How does a binder cover a surface where greasy and charged side chains lie side by side? Burying hydrocarbon usually pays, but every polar group stripped of water needs a new partner. That was the problem posed by this site, spread over the helices, strands and loops of a DUF4288 domain-containing protein from Bacillota.

The target was: MRNKEQELAWQKVIEACIEDVKHHFTDIQQAVEFGWYIQSDNYFVSYIFATDAQLKAAQQSGLTEQINSYHREQLIKRHYPIEGIKDCTFASQEECDREFGGNWYYYFK

The starting binder was a nanobody: QLQLVESGGGLVQAGGSMRLSCAASGTFYIYVMGWHRQAPGKQRELVAKIVYSIPTYDDSVKGRFTISRDNTKNTVYLQMNSLKVEDTAVYYCAAARTVFSKSYYWGQGTQVTVSS

Backbone model:
Amino acid sequence: MRNKEQELAWQKVIEACIEDVKHHFTDIQQAVEFGWYIQSDNYFVSYIFATDAQLKAAQQSGLTEQINSYHREQLIKRHYPIEGIKDCTFASQEECDREFGGNWYYYFK
Amino acid sequence: QLQLVESGGGLVQAGGSMRLSCAASGTFYIYVMGWHRQAPGKQRELVAKIVYSIPTYDDSVKGRFTISRDNTKNTVYLQMNSLKVEDTAVYYCAAARTVFSKSYYWGQGTQVTVSS
């Protein structure tokens, strides 16, 4: 049984990691986080590019792989539980706007 | 909109090898990709999936099949070795944006026929 203090601590580490990544990789427009931190692995993070073309270029060049490596490294450095250190995912704002009216909940559902 | 384009199926002798490919178009990043198969008179079953870099296999194909992906091409592959007649099926590519997605996107399927 986990207390709210621990859940908040894990959430804050994920948020700090997101800020590390956004600071380091200026191509990222924003990040979307969904999580219920009762368990350290019950979350995900998606880094958002502004356009389909930007995301495609990042994927083709290996930039998305570099972002994921850095993301995982920041979680390790910040002592996030090992079982909760997972790969991030990626998306474009254009696709979410076009297909889901800008609603990230439905985009990832 | 996401479309999955499969290739590589056909006829092969038992003991042989075959490689299936599936490229995703229209959506540029896909977190979960995989292969399912449906033999005549059977339900569609998972063969292998890969969540980013982590593969999972059905017991019937472990050691014989290898799933891999090329994230720069948004493509997943299934290398099938030591093929058996029992591997005969229509193989379907599947994809999802996250592990939390309720539904998968499916390809059209490609026939793999293994003859003795």

Every structure and effect on binding here was a computed best guess, never a measurement. Numbering runs sequentially along each chain, without an antibody scheme. All mutations were in the binder, and each design was compared with the best so far, the baseline.

## Design 1: F28W and S53E

Swapping in F28W and S53E was predicted to give a weaker binder. In CDR1, Phe28 had rested against the target's Asp52, Leu55 and Lys56, while Ser53 in CDR2 grazed its Asp87. The variant could not be placed reliably. Perhaps tryptophan was too bulky, or glutamate was repelled by Asp87.

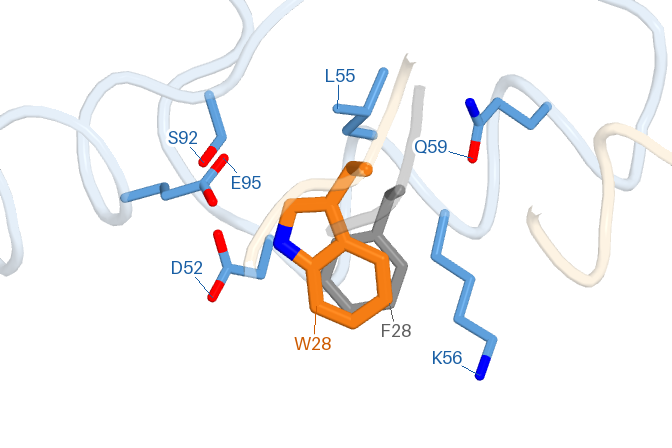
F28W near target Leu55, Lys56 and Gln59, with the old side chain gray, the new one orange and the target's residues blue. Here and below, any dashes link polar atoms that lie close in one sampled model; some don't hold up in repeat predictions, and the text doesn't count them.

## Design 2: F100N and S103K

With F100N and S103K in CDR3, the complex was predicted to be more stable, and this became the baseline. The binder's Phe100 had lain against target Tyr43 and Phe44, whereas Asn100 found no lasting partner, and neither did serine or lysine at 103. The contacts did not explain the gain.

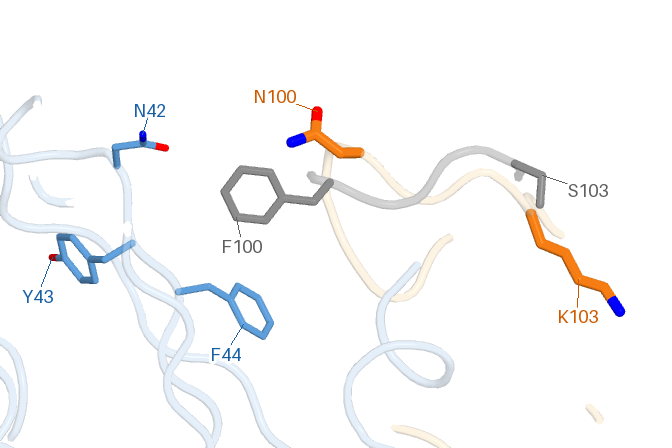
F100N and S103K, with target Asn42, Tyr43 and Phe44.

## Design 3: Y52M and T98S

In the Y52M and T98S variant, the modelled hold was stronger, and both mutations were kept. Binder Tyr52 had hydrogen-bonded to target Asn68 and touched Asp87. Met52 touched both, reached the target's Thr64, Glu65 and Phe90, and bonded to Asp87 through its own backbone. Ser98, like threonine before it, contacted target Phe44 and Phe108 and bonded to the latter's backbone.

The binder also shifted: its Val51 and Ser53 engaged Asp87, while its Tyr31 lost a hydrogen bond there. Flexible methionine may have let CDR2 settle closer, though neither mutation was tested alone.

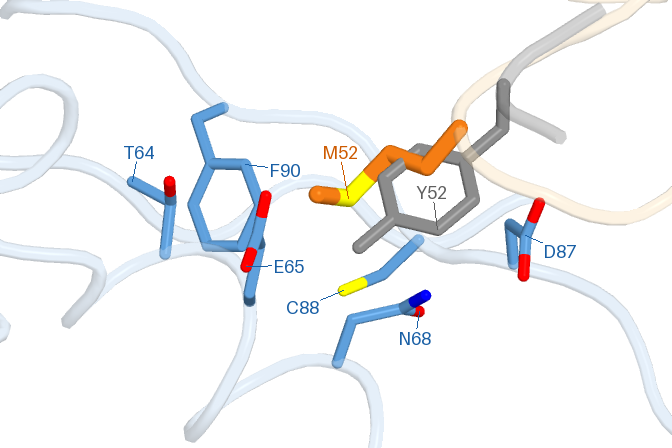
Y52M among target Glu65, Asn68, Asp87 and Phe90.

## Design 4: S98K and S101G

Introducing S98K and S101G left a far weaker predicted binder, with no dependable placement. The two serines had hydrogen-bonded to the target's backbone at Phe108 and Lys109. A long, charged lysine may not have fitted, and glycine offered no hydroxyl while probably loosening the loop.

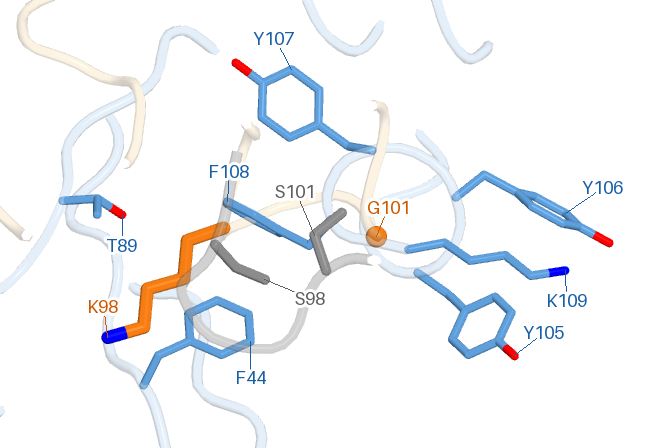
S98K and S101G laid onto the baseline pose, near target Phe44, Phe108 and Lys109.

## Design 5: Y29P and R97T

Once the binder acquired Y29P and R97T, the computed complex was far less stable and its geometry uncertain. Tyr29 had leaned on target Leu55 and Gln59. Arg97 had formed a salt bridge with target Glu95 and lain against the target's own Phe100 and Tyr107. Threonine lacked that charge and reach, and proline may have distorted CDR1.

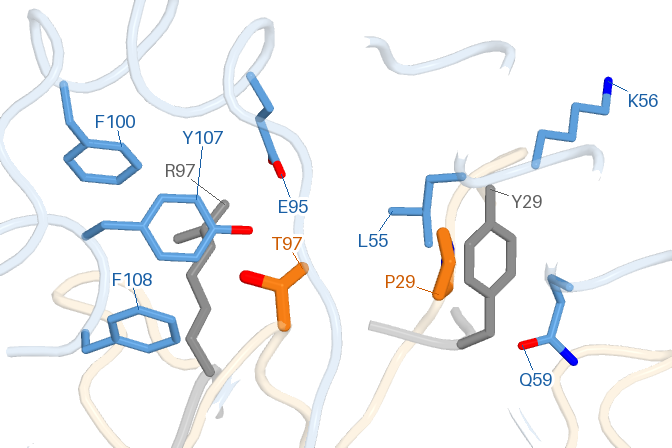
Y29P and R97T laid onto the baseline pose, near target Leu55, Gln59, Glu95 and Tyr107.

## Design 6: S53T and N100F

With S53T and N100F, the predicted grip was stronger, and both entered the baseline. Thr53 preserved serine's backbone and side-chain hydrogen bonds to target Asp87. Where Asn100 had only brushed the surface, the restored phenylalanine nestled against target Phe34, Asn42, Tyr43 and Phe44. Binder Ser101 also switched its backbone partner from target Lys109 to Phe108.

Burying a ring among aromatics is a tempting explanation. Remember, though, that design 2 improved while losing this ring, so its value may have depended on the surrounding residues.

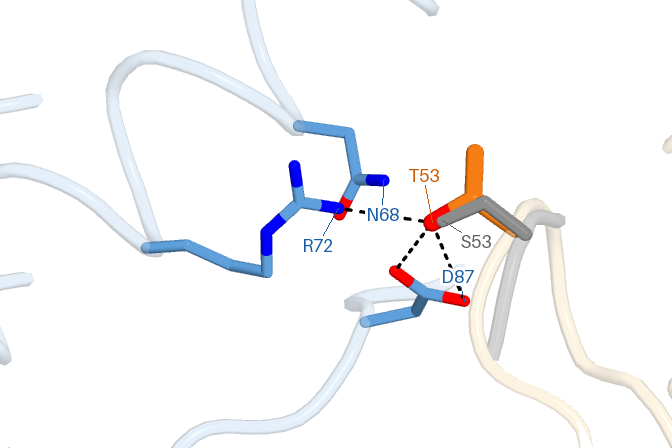
S53T beside target Asn68, Arg72 and Asp87.

## Design 7: I54N and S101V

Substituting I54N and S101V was expected to weaken binding greatly. Asn54 retained a backbone hydrogen bond to target Asp87 but lost isoleucine's packing against Lys86 and Asp87. Val101 touched target Lys109 but had no hydroxyl for the Phe108 backbone. Either loss could have mattered.

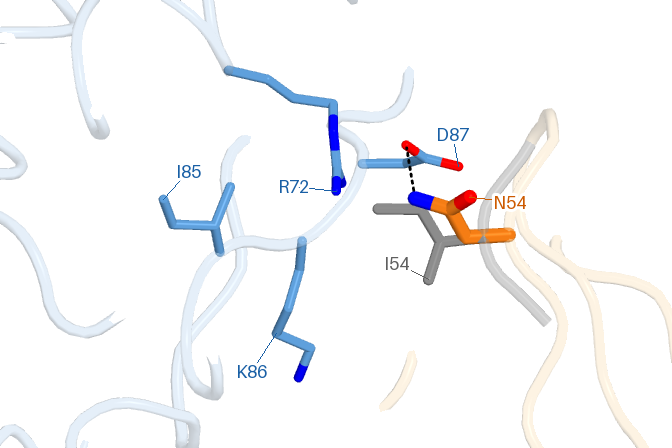
I54N beside target Lys86 and Asp87.

## Design 8: Y29Q and R97V

Given Y29Q and R97V, the complex was computed to be much less stable, and no clear arrangement emerged. Valine could not replace arginine's salt bridge to target Glu95, and probably fell short of the nearby rings. Glutamine, meanwhile, offered target Leu55 less hydrophobic surface than tyrosine had.

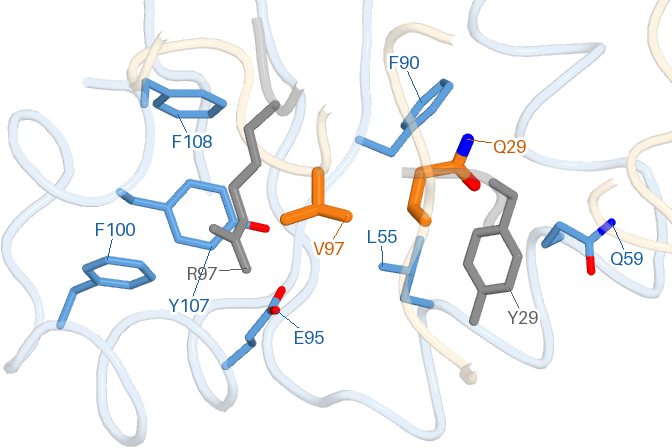
Y29Q and R97V laid onto the baseline pose, near target Leu55, Glu95 and Phe108.

## Design 9: I54L and S101D

In the I54L and S101D variant, the predicted hold was far weaker and the binder's position unresolved. Leucine's different branching may have fitted target Lys86 and Asp87 less well. Aspartate, unlike serine, could not donate a side-chain hydrogen bond, a possible liability beside the backbone of target Phe108.

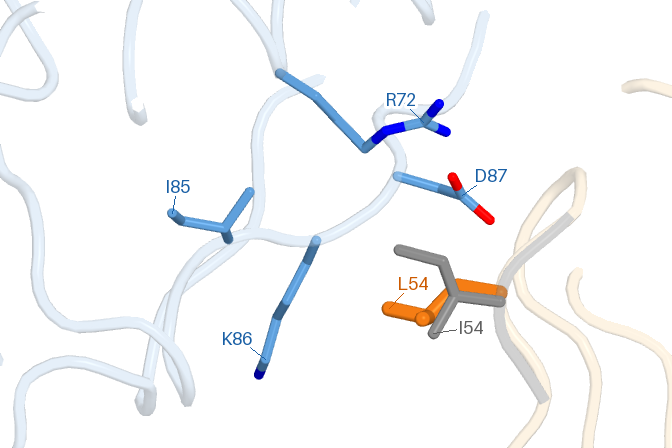
I54L laid onto the baseline pose, beside target Lys86 and Asp87.

## Design 10: Y29V and T53P

Bringing in Y29V and T53P made for much weaker modelled binding. Val29 gave up target Leu55 for Phe90 and a backbone bond to Thr89. Pro53, having neither an amide hydrogen nor a hydroxyl, lost threonine's hydrogen bonds to target Asp87. The binder shifted, and its Met52 left target Glu65 and Asn68, suggesting that CDR2 had been unseated.

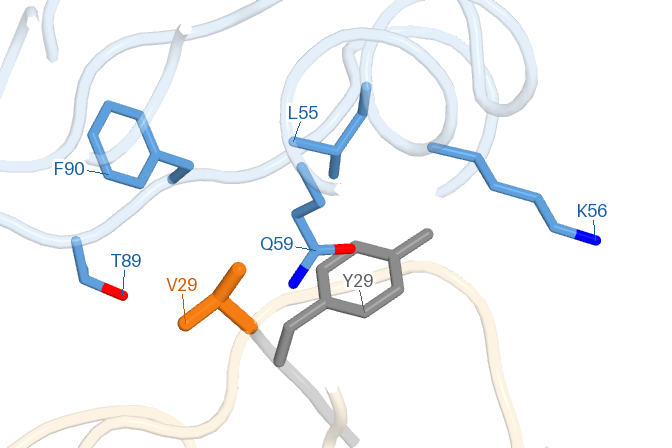
Y29V near target Gln59, Thr89 and Phe90.

## Design 11: R97N and F100M

When the binder took on R97N and F100M, the predicted complex was far less stable, without a trustworthy structure. Neutral asparagine could not form a salt bridge with target Glu95, and methionine perhaps suited the target's Phe34, Tyr43 and Phe44 less than a flat ring had.

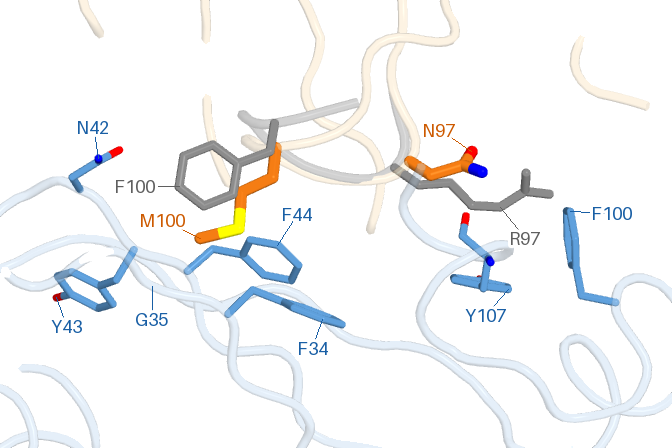
R97N and F100M laid onto the baseline pose, near target Phe34, Phe44 and Tyr107.

## Design 12: S101Y and K103Y

With S101Y and K103Y, the computed grip was much weaker. Tyr103 packed against target Lys109, which lysine had only skimmed, but Tyr101 lost serine's hydrogen bond and found no stable partner. The binder moved, its Arg97 lost the salt bridge, and its Phe100 left target Asn42 and Tyr43. The added bulk plausibly displaced CDR3.

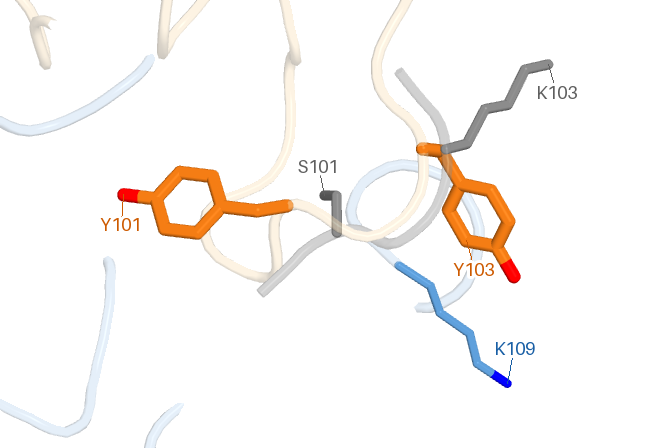
S101Y and K103Y near target Lys109, with the old binder laid onto the new pose.

## Design 13: Y29F and V51W

Swapping in Y29F and V51W left a binder predicted to be far weaker. Yet Phe29 still met target Leu55 and Gln59, and Trp51, like valine, met Asp87. The contacts offered no explanation, although the missing hydroxyl or the larger side chain might have been responsible.

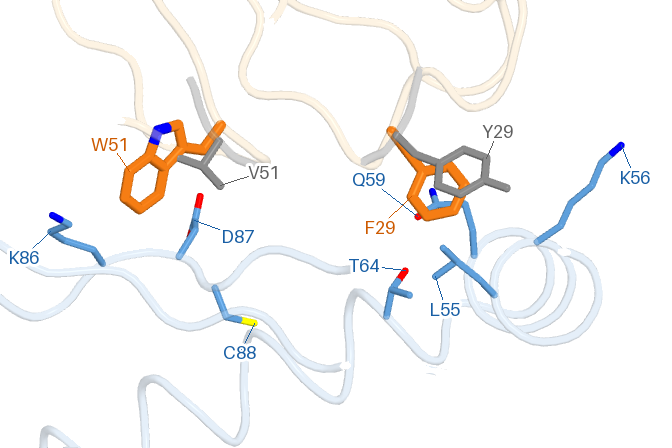
Y29F and V51W with target Leu55, Gln59 and Asp87.

## Design 14: M52Y and K103W

After M52Y and K103W, the complex was expected to be far less stable, and its arrangement was unclear. Returning to rigid tyrosine may have undone methionine's fit against target Glu65 and Phe90. That would agree with design 3, but a bulky tryptophan near target Lys109 could also have contributed.

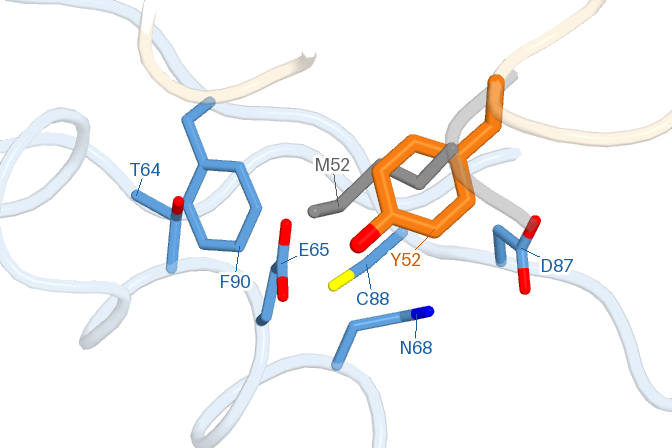
M52Y among target Glu65, Asn68, Asp87 and Phe90.

## Design 15: I30V and S101N

In the I30V and S101N variant, the modelled hold was weaker. Both isoleucine and valine made only glancing contact with target Leu55, Phe90 and Tyr107, and valine no longer grazed Glu95. Asn101 bonded to the target's backbone at Lys109 instead of Phe108. Keeping such a bond may explain why this loss was milder than in other designs replacing Ser101.

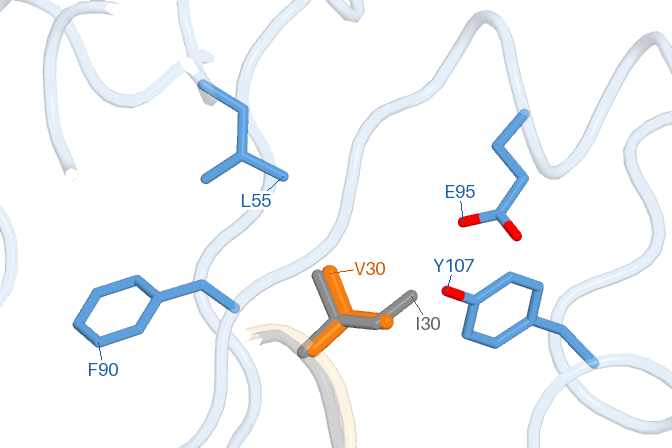
I30V near target Leu55, Phe90, Glu95 and Tyr107.

## Design 16: R97L and F100L

Putting in R97L and F100L gave far weaker predicted binding and no reliable placement. Leucine supplied hydrocarbon at both positions, but presumably could not make up for arginine's charge beside target Glu95, phenylalanine's ring beside target Phe44, or both.

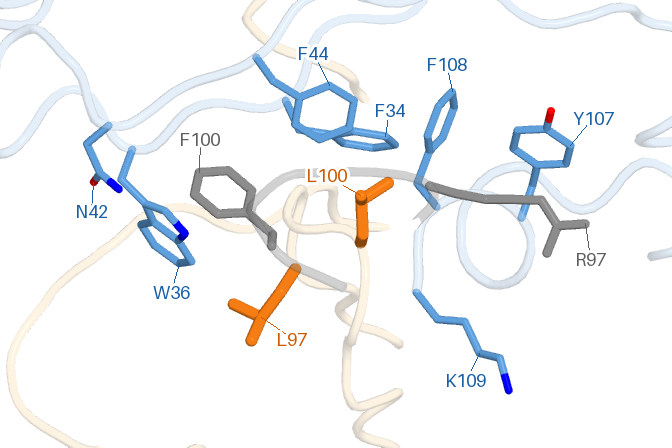
R97L and F100L near target Phe34, Phe44, Tyr107 and Phe108.

## What the predictions favored

The best was design 6, predicted to bind far better than the start and differing from it by Y52M, S53T, T98S and S103K.

Its sequence was: QLQLVESGGGLVQAGGSMRLSCAASGTFYIYVMGWHRQAPGKQRELVAKIVMTIPTYDDSVKGRFTISRDNTKNTVYLQMNSLKVEDTAVYYCAAARSVFSKKYYWGQGTQVTVSS

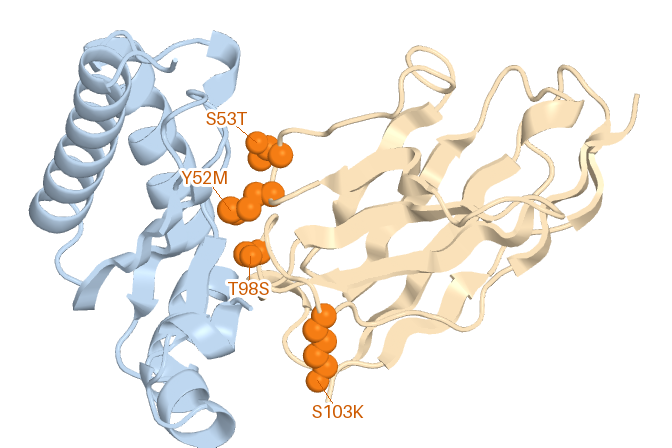
The whole final complex, target pale blue and binder pale orange, with side chains that differ from the start as orange spheres.

So what did this target want? Because mutations came in pairs, each preference remains an inference. In CDR2, the predictions favored backbone hydrogen bonds from positions 52 to 54 to target Asp87, with flexible methionine at 52, a small hydroxyl side chain at 53, and valine and isoleucine flanking them. In CDR1, they favored keeping Tyr29 against target Leu55 and Gln59.

In CDR3, they favored Arg97, whose charge met target Glu95 while its long side chain lay against aromatic rings. They also favored serines at 98 and 101 to bond with the target's backbone and, in this setting, phenylalanine at 100 against target Phe34, Tyr43 and Phe44. They argued against removing the charge at 97, putting proline at 29 or 53, replacing Ser101, or crowding positions 51, 98 and 103 with bulkier side chains.